Interviewer: The target is a DUF1540 domain-containing protein from Clostridium.

Target sequence: MSDLMCSAVNCVYNISGLCSARSIHIGIKGISSKNEDTLCENFLHRNLKNTFTSIINTNIIGEVKQVVDRDNINMSPQIICDAKECIYNSSNMCSAKHVQIYGLKCEDGKCTKCEVFARR

Starting binder: NHEERALRMMKSLLRFYLNVAIYYTKQAIKKQKNGKKKRKLKSDLREIKALKRRLEAGPFSEREHDEMHQRLIQIAKDVLALA

Designer: Every structure here, and every gain, loss or tie in binding, is computed rather than measured.

Interviewer: Does A76M with L80N impair binding to the target?

Designer: Yes, predicted binding is severely impaired. In the binder's third helix, Ala76 and Leu80 both rest against target Phe52, and Leu80 also meets Thr53. The mutant has no reliable bound structure. Methionine may crowd the site, or polar asparagine may cover it poorly, but the two effects can't be separated.

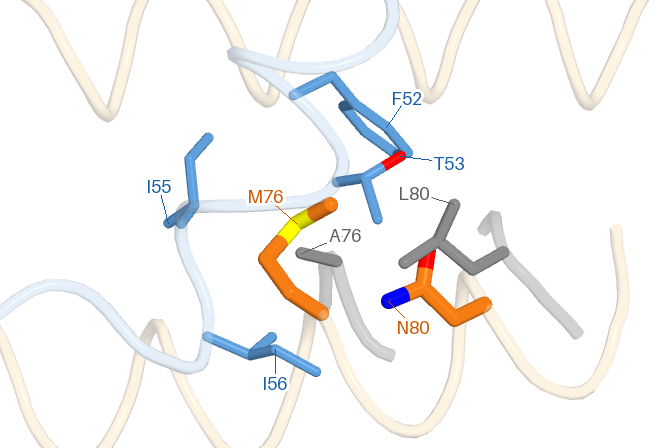
A76M and L80N near target Phe52 and Thr53, with old side chains gray, new ones orange and target residues blue. These views use one predicted model apiece and draw its polar contacts as dashes; the discussion ignores those that don't recur across predictions.

Interviewer: How does Y24L change affinity?

Designer: It lowers predicted affinity sharply. Tyr24, in the binder's first helix, lies against target Lys49 and Phe52. Leucine keeps Phe52 but trades Lys49 for Leu48, and binder Leu80 loses target Thr53. A broad aromatic ring probably covers this surface better than a smaller, branched side chain.

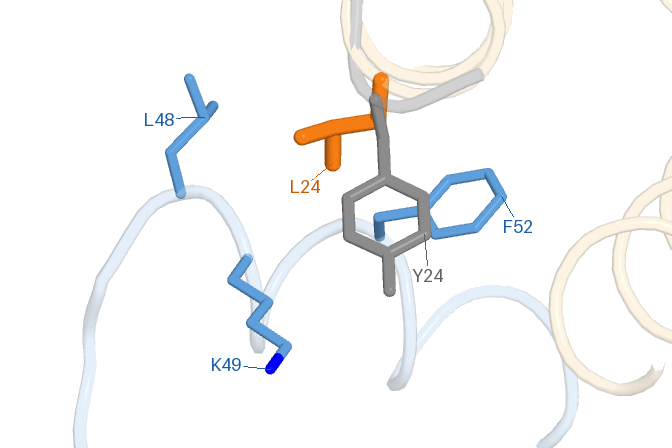
Y24L beside target Leu48, Lys49 and Phe52.

Interviewer: Is Y17I with Q70D an upgrade?

Designer: No, a major predicted downgrade. Tyr17 in the first helix fits against target Ile55, Thr58 and Ile60 and hydrogen-bonds to Glu63, whereas Gln70 in the third only grazes target Arg22. No dependable complex emerges for the mutant. I suspect the loss of tyrosine's ring and hydroxyl, though neither replacement appears alone.

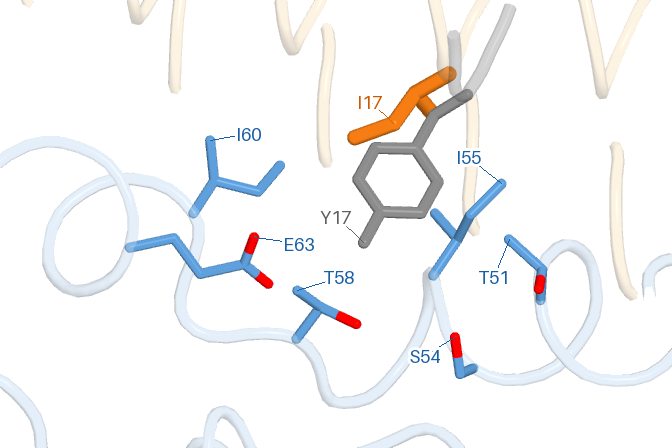
Y17I near target Ile55, Thr58, Ile60 and Glu63.

Interviewer: Is binding diminished in the Y24D, V79W mutant?

Designer: Yes, greatly diminished in the prediction. Binder Tyr24 and Val79 both touch target Phe52, from the first and third helices respectively. After the replacements, the binder can't be placed with confidence. A charge beside that hydrophobic ring could be costly, as could tryptophan's bulk.

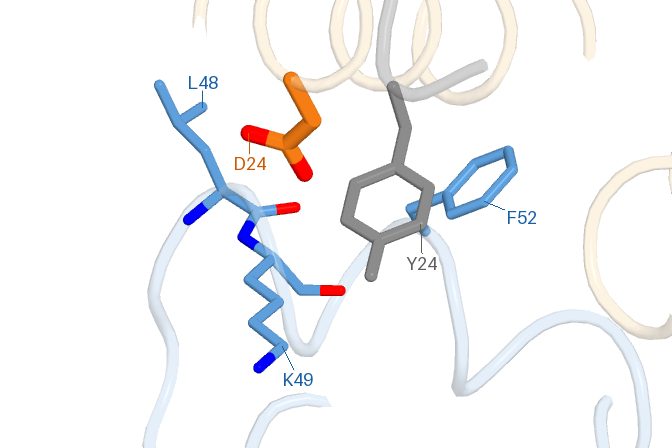
Y24D beside target Leu48, Lys49 and Phe52.

Interviewer: Suppose I introduce L13V and Y24H. What happens to binding?

Designer: Predicted binding decreases. Leu13 in the first helix reaches target Ile60 and Glu63, while the shorter valine reaches only Ile60. Binder His24 keeps target Lys49 and Phe52 and adds Leu48, including a hydrogen bond to its backbone. That bond apparently can't make up for shrinking one or both side chains.

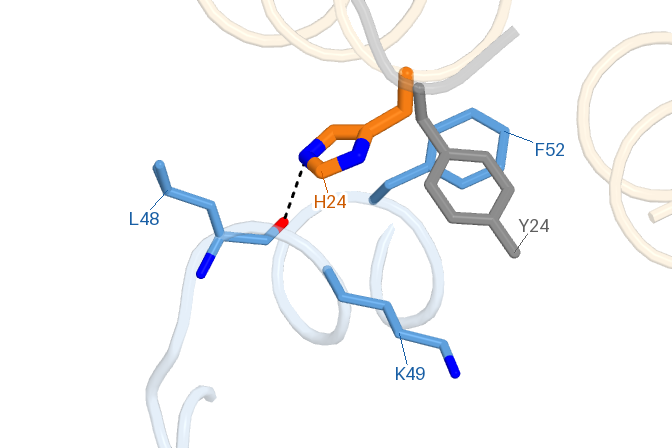
Y24H beside target Leu48, Lys49 and Phe52.

Interviewer: How does L13F with L80F look for binding?

Designer: Poor, with a steep predicted decline. Binder Phe13 keeps target Glu63 but shifts from Ile60 toward Val64 and Val67. Binder Phe80 only skims target Phe52 and Thr53, where leucine sat snugly. Both sites stay hydrophobic, so shape is the likelier problem at one or both.

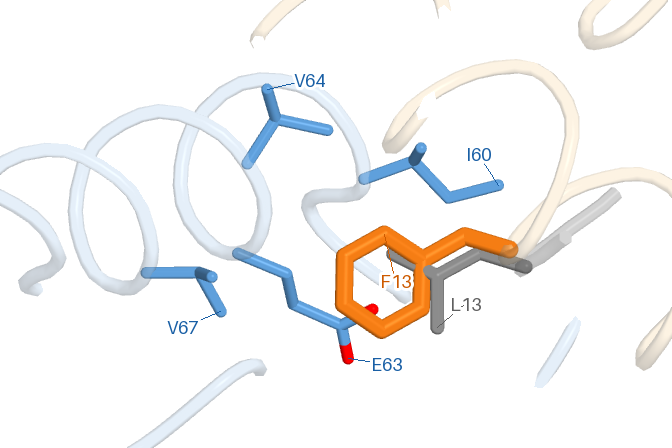
L13F near target Ile60, Glu63, Val64 and Val67.

Interviewer: Does L13I with H65F impair binding?

Designer: No, it improves predicted binding, and this mutant becomes the current lead. Binder Ile13 retains target Ile60 and Glu63 and adds Val64. In the third helix, His65 touches target Ile60, but its phenylalanine replacement has no stable partner here. Isoleucine's branching may suit this surface, although the gain belongs to the pair.

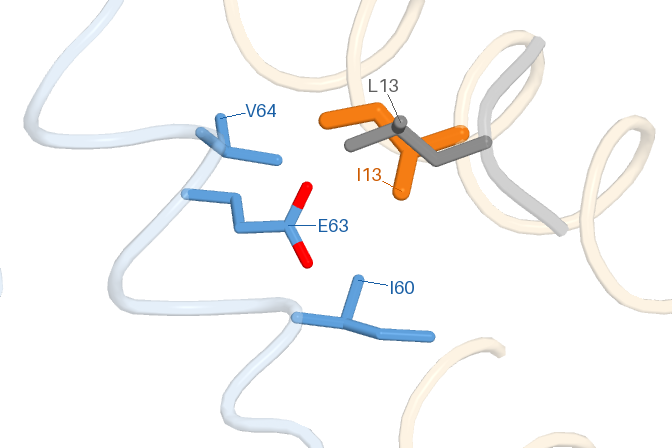
L13I near target Ile60, Glu63 and Val64.

Interviewer: How does E62A change affinity?

Designer: It probably leaves predicted affinity unchanged. Neither glutamate nor alanine at this third-helix position holds a lasting contact with the target, so removing the charge seems to cost little. The current lead keeps Glu62.

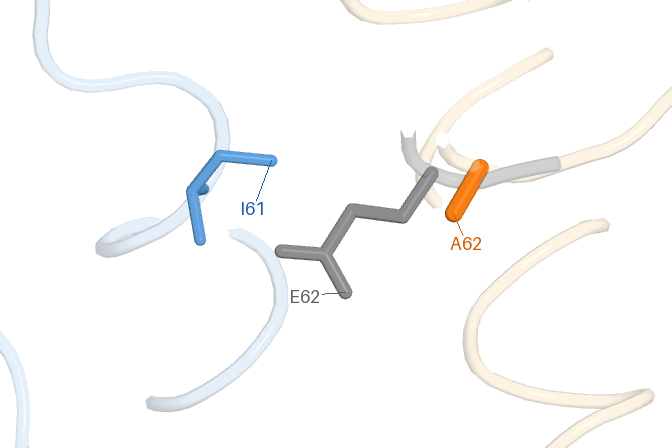
E62A near target Ile61.

Interviewer: Is L72F with A76D an upgrade?

Designer: No, a predicted downgrade. In the third helix, Phe72 meets target Ile55 just as leucine does, while Asp76 leaves target Phe52 for Ile55. Binder Met9, Ile13 and Ile73 each lose a hydrophobic contact, despite gains at Tyr17 and Val20. A carboxylate in this oily patch is a plausible cause, but the larger ring could contribute.

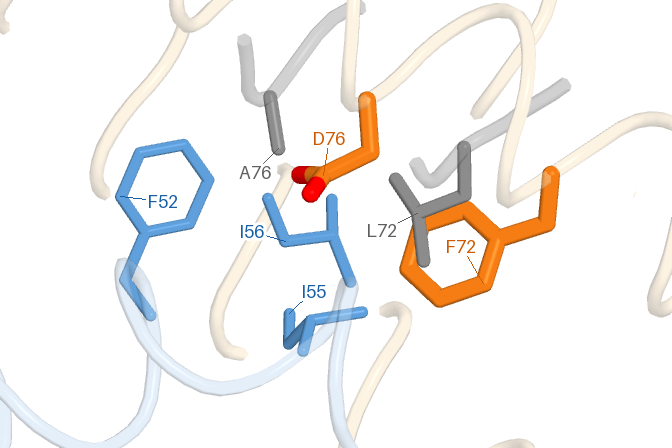
L72F and A76D near target Phe52, Ile55 and Ile56.

Interviewer: Is binding diminished in the L80E mutant?

Designer: No, it is predicted to be essentially undiminished. Like leucine, binder Glu80 rests on target Phe52, and it also forms a salt bridge with Lys49 and a hydrogen bond to Thr53. However, binder Met10 loses target Val64, and binder Lys77 loses target Ile56. The gains and losses seem to cancel, and Leu80 stays.

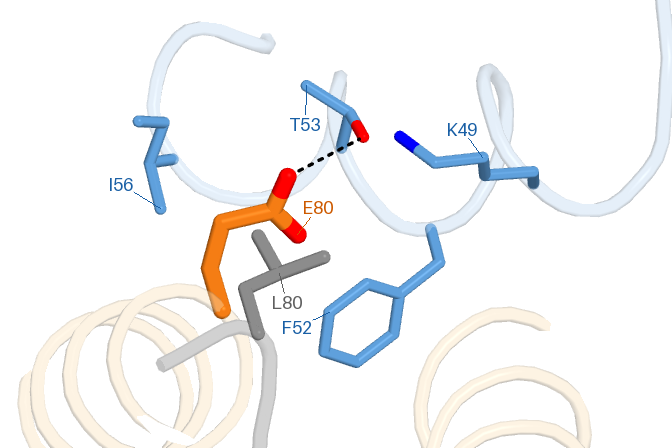
L80E beside target Lys49, Phe52 and Thr53.

Interviewer: Say I introduce A6R and H69E. What happens?

Designer: Predicted binding stays put. In the first helix, Arg6 merely brushes target Val64 and Val68, as alanine does. In the third, Glu69 keeps histidine's contact with target Ile60 and adds a salt bridge to Arg22. Binder Met9 slips off target Val64, while binder Tyr17 settles against target Glu63. With no net benefit, neither replacement is kept.

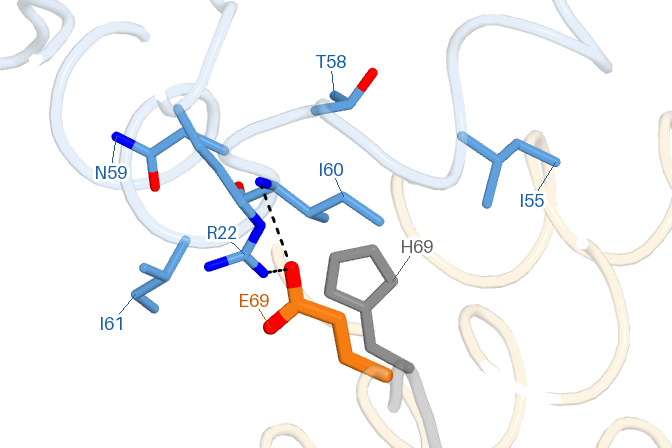
H69E near target Arg22 and Ile60.

Interviewer: How does A6F with L72I look?

Designer: Unremarkable, with predicted binding about the same. Binder Phe6 reaches target Val64, which alanine hardly does, but binder Ile72 loosens leucine's hold on target Ile55. Binder Ile13 also loses target Ile60. Better packing in one place may offset poorer packing elsewhere, and the current lead stands.

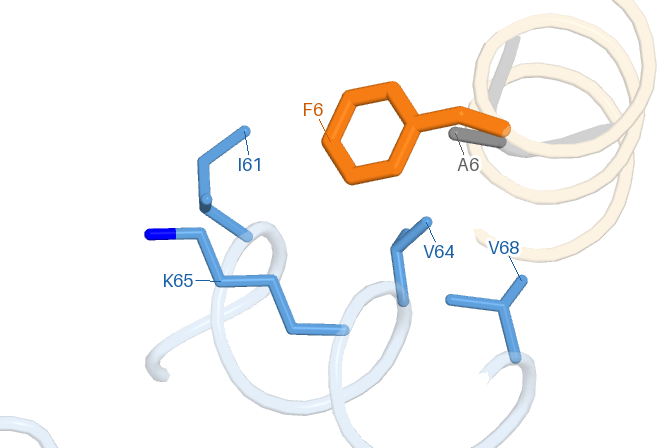
A6F near target Val64 and Val68.

Interviewer: Does V20H impair binding?

Designer: No, predicted binding is left intact. Val20 in the first helix sits against target Thr51 and Phe52. Histidine keeps both, adds Leu48 and hydrogen-bonds to its backbone. The cost of taking a polar ring out of water may absorb that benefit. Val20 remains.

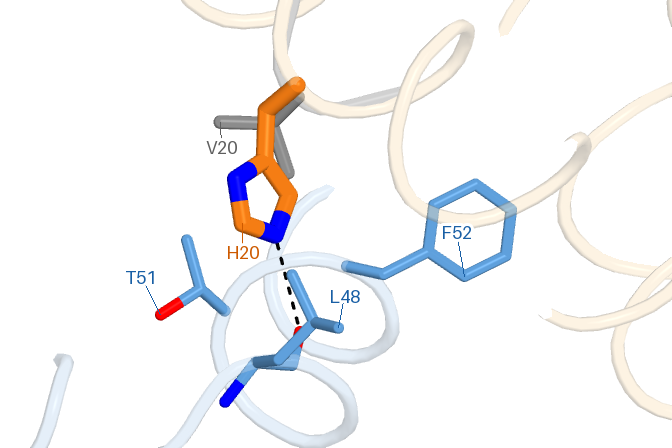
V20H beside target Leu48, Thr51 and Phe52.

Interviewer: How does A6M with A83Q change affinity?

Designer: It raises predicted affinity, and both replacements join the current lead. Binder Met6 lies against target Val64 and Val68, which alanine scarcely reaches. Position 83, at the binder's tip, has no consistent target contact before or after. A long, flexible, nonpolar chain covering the valines is the likelier explanation, though a role for glutamine isn't excluded.

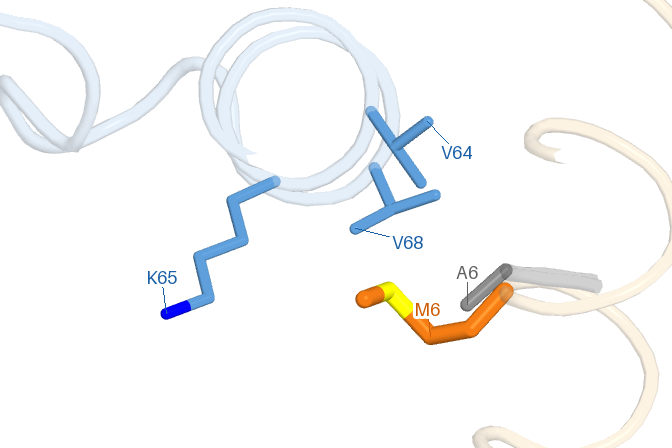
A6M near target Val64 and Val68.

Interviewer: Is Y24F with L80W an upgrade?

Designer: No, it is predicted to be a downgrade. In the current lead, binder Tyr24 touches target Leu48, Lys49 and Phe52, and phenylalanine gives up Leu48. Binder Leu80 covers target Phe52, Thr53 and Ile56, whereas tryptophan only skirts the first two. The missing hydroxyl, the bulky ring or both may be responsible.

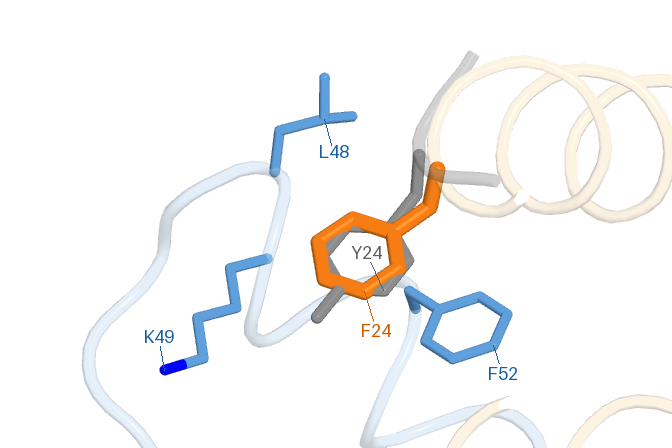
Y24F beside target Leu48, Lys49 and Phe52.

Interviewer: Is binding diminished in the M9L mutant?

Designer: No, predicted binding holds about level. Leucine at this first-helix position meets target Val64 and Val67 just as methionine does, though binder Ile13 loses target Val64. Either nonpolar side chain appears adequate, and Met9 stays.

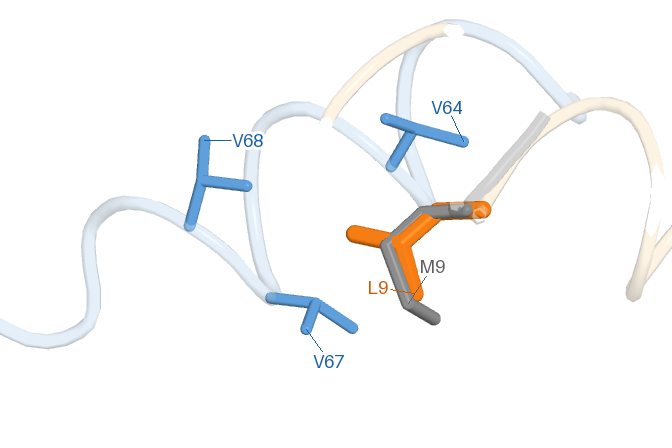
M9L near target Val64, Val67 and Val68.

Interviewer: If I introduce H69D, what happens to binding?

Designer: Predicted binding increases, making this the current lead. Binder Asp69 preserves histidine's contact with target Ile60 and forms a salt bridge with Arg22, in a target loop. Binder Met9 gains target Val68 and binder Glu62 gains target Ile61, while binder Ile13 loses target Ile60. Glutamate forms the same bridge without a gain, so aspartate's shorter reach may fit better. That comparison is uncertain, because H69E comes with A6R in an earlier lead.

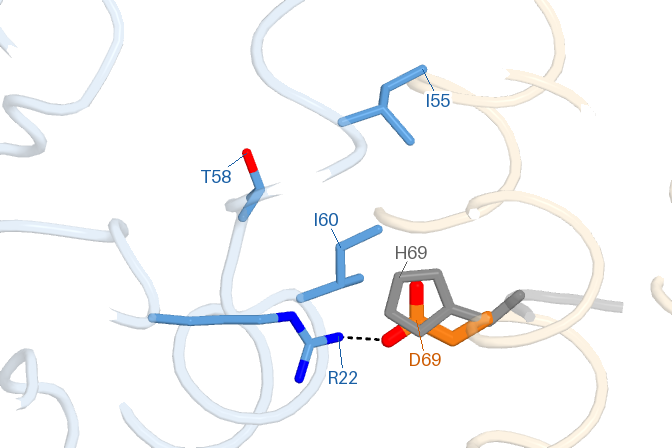
H69D near target Arg22 and Ile60.

Interviewer: How does M6R look?

Designer: Poor; predicted binding deteriorates. Binder Met6 covers target Val64 and Val68, but arginine makes only glancing contact, and binder Met10 loses target Ile61. Arginine has the length, but its charged tip probably suits the valines poorly. That fits its earlier showing, where it touches them no better than alanine. Met6 stays.

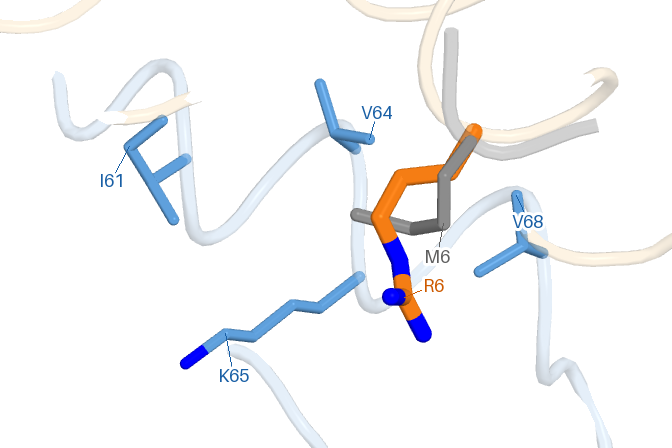
M6R near target Ile61, Val64 and Val68.

Interviewer: Which design comes out best overall?

Designer: The one carrying A6M, L13I, H65F, H69D and A83Q, which is predicted to bind far better than the starting binder. Its modelled interface is confident, and there binder Phe65 does contact target Ile60 and Ile61.

Final binder: NHEERMLRMMKSILRFYLNVAIYYTKQAIKKQKNGKKKRKLKSDLREIKALKRRLEAGPFSEREFDEMDQRLIQIAKDVLALQ

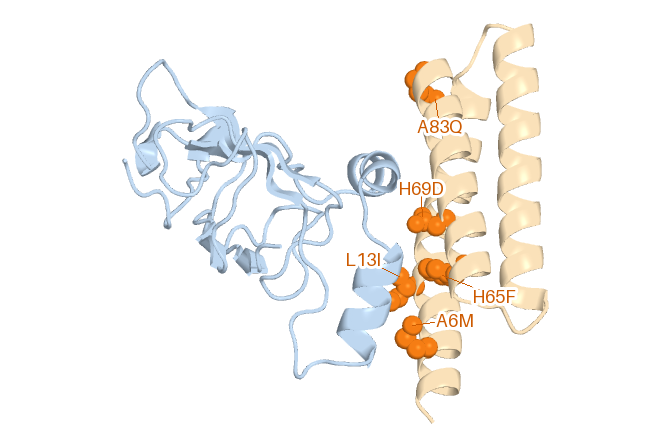
The final complex, with the target pale blue, the binder pale orange and side chains that differ from the start as orange spheres.

Interviewer: What does this target want from a binder?

Designer: The predictions favor close nonpolar packing along its helices, with a few well-placed polar contacts. Target Phe52 is surrounded by binder Val20, Ala21, Tyr24, Ala76, Val79 and Leu80, with an aromatic tyrosine preferred at 24. Target Ile55 and Ile56 take the aliphatic binder residues Leu72 and Ile73, while binder Tyr17 spans target Ile55 to Glu63, its hydrogen-bond partner. Target Val64, Val67 and Val68 suit methionine at binder position 6, methionine or leucine at 9, and isoleucine at 13. Target Arg22 favors aspartate at binder position 69.

The predictions argue against leucine at binder position 24 and arginine in place of Met6. More tentatively, since these come from paired replacements, they discourage removing Tyr17, enlarging or charging Ala76, and putting large rings at 13, 79 or 80. Polar residues with partners, such as binder His20 or Glu80, are tolerated, but an extra hydrogen bond or salt bridge doesn't guarantee better predicted binding.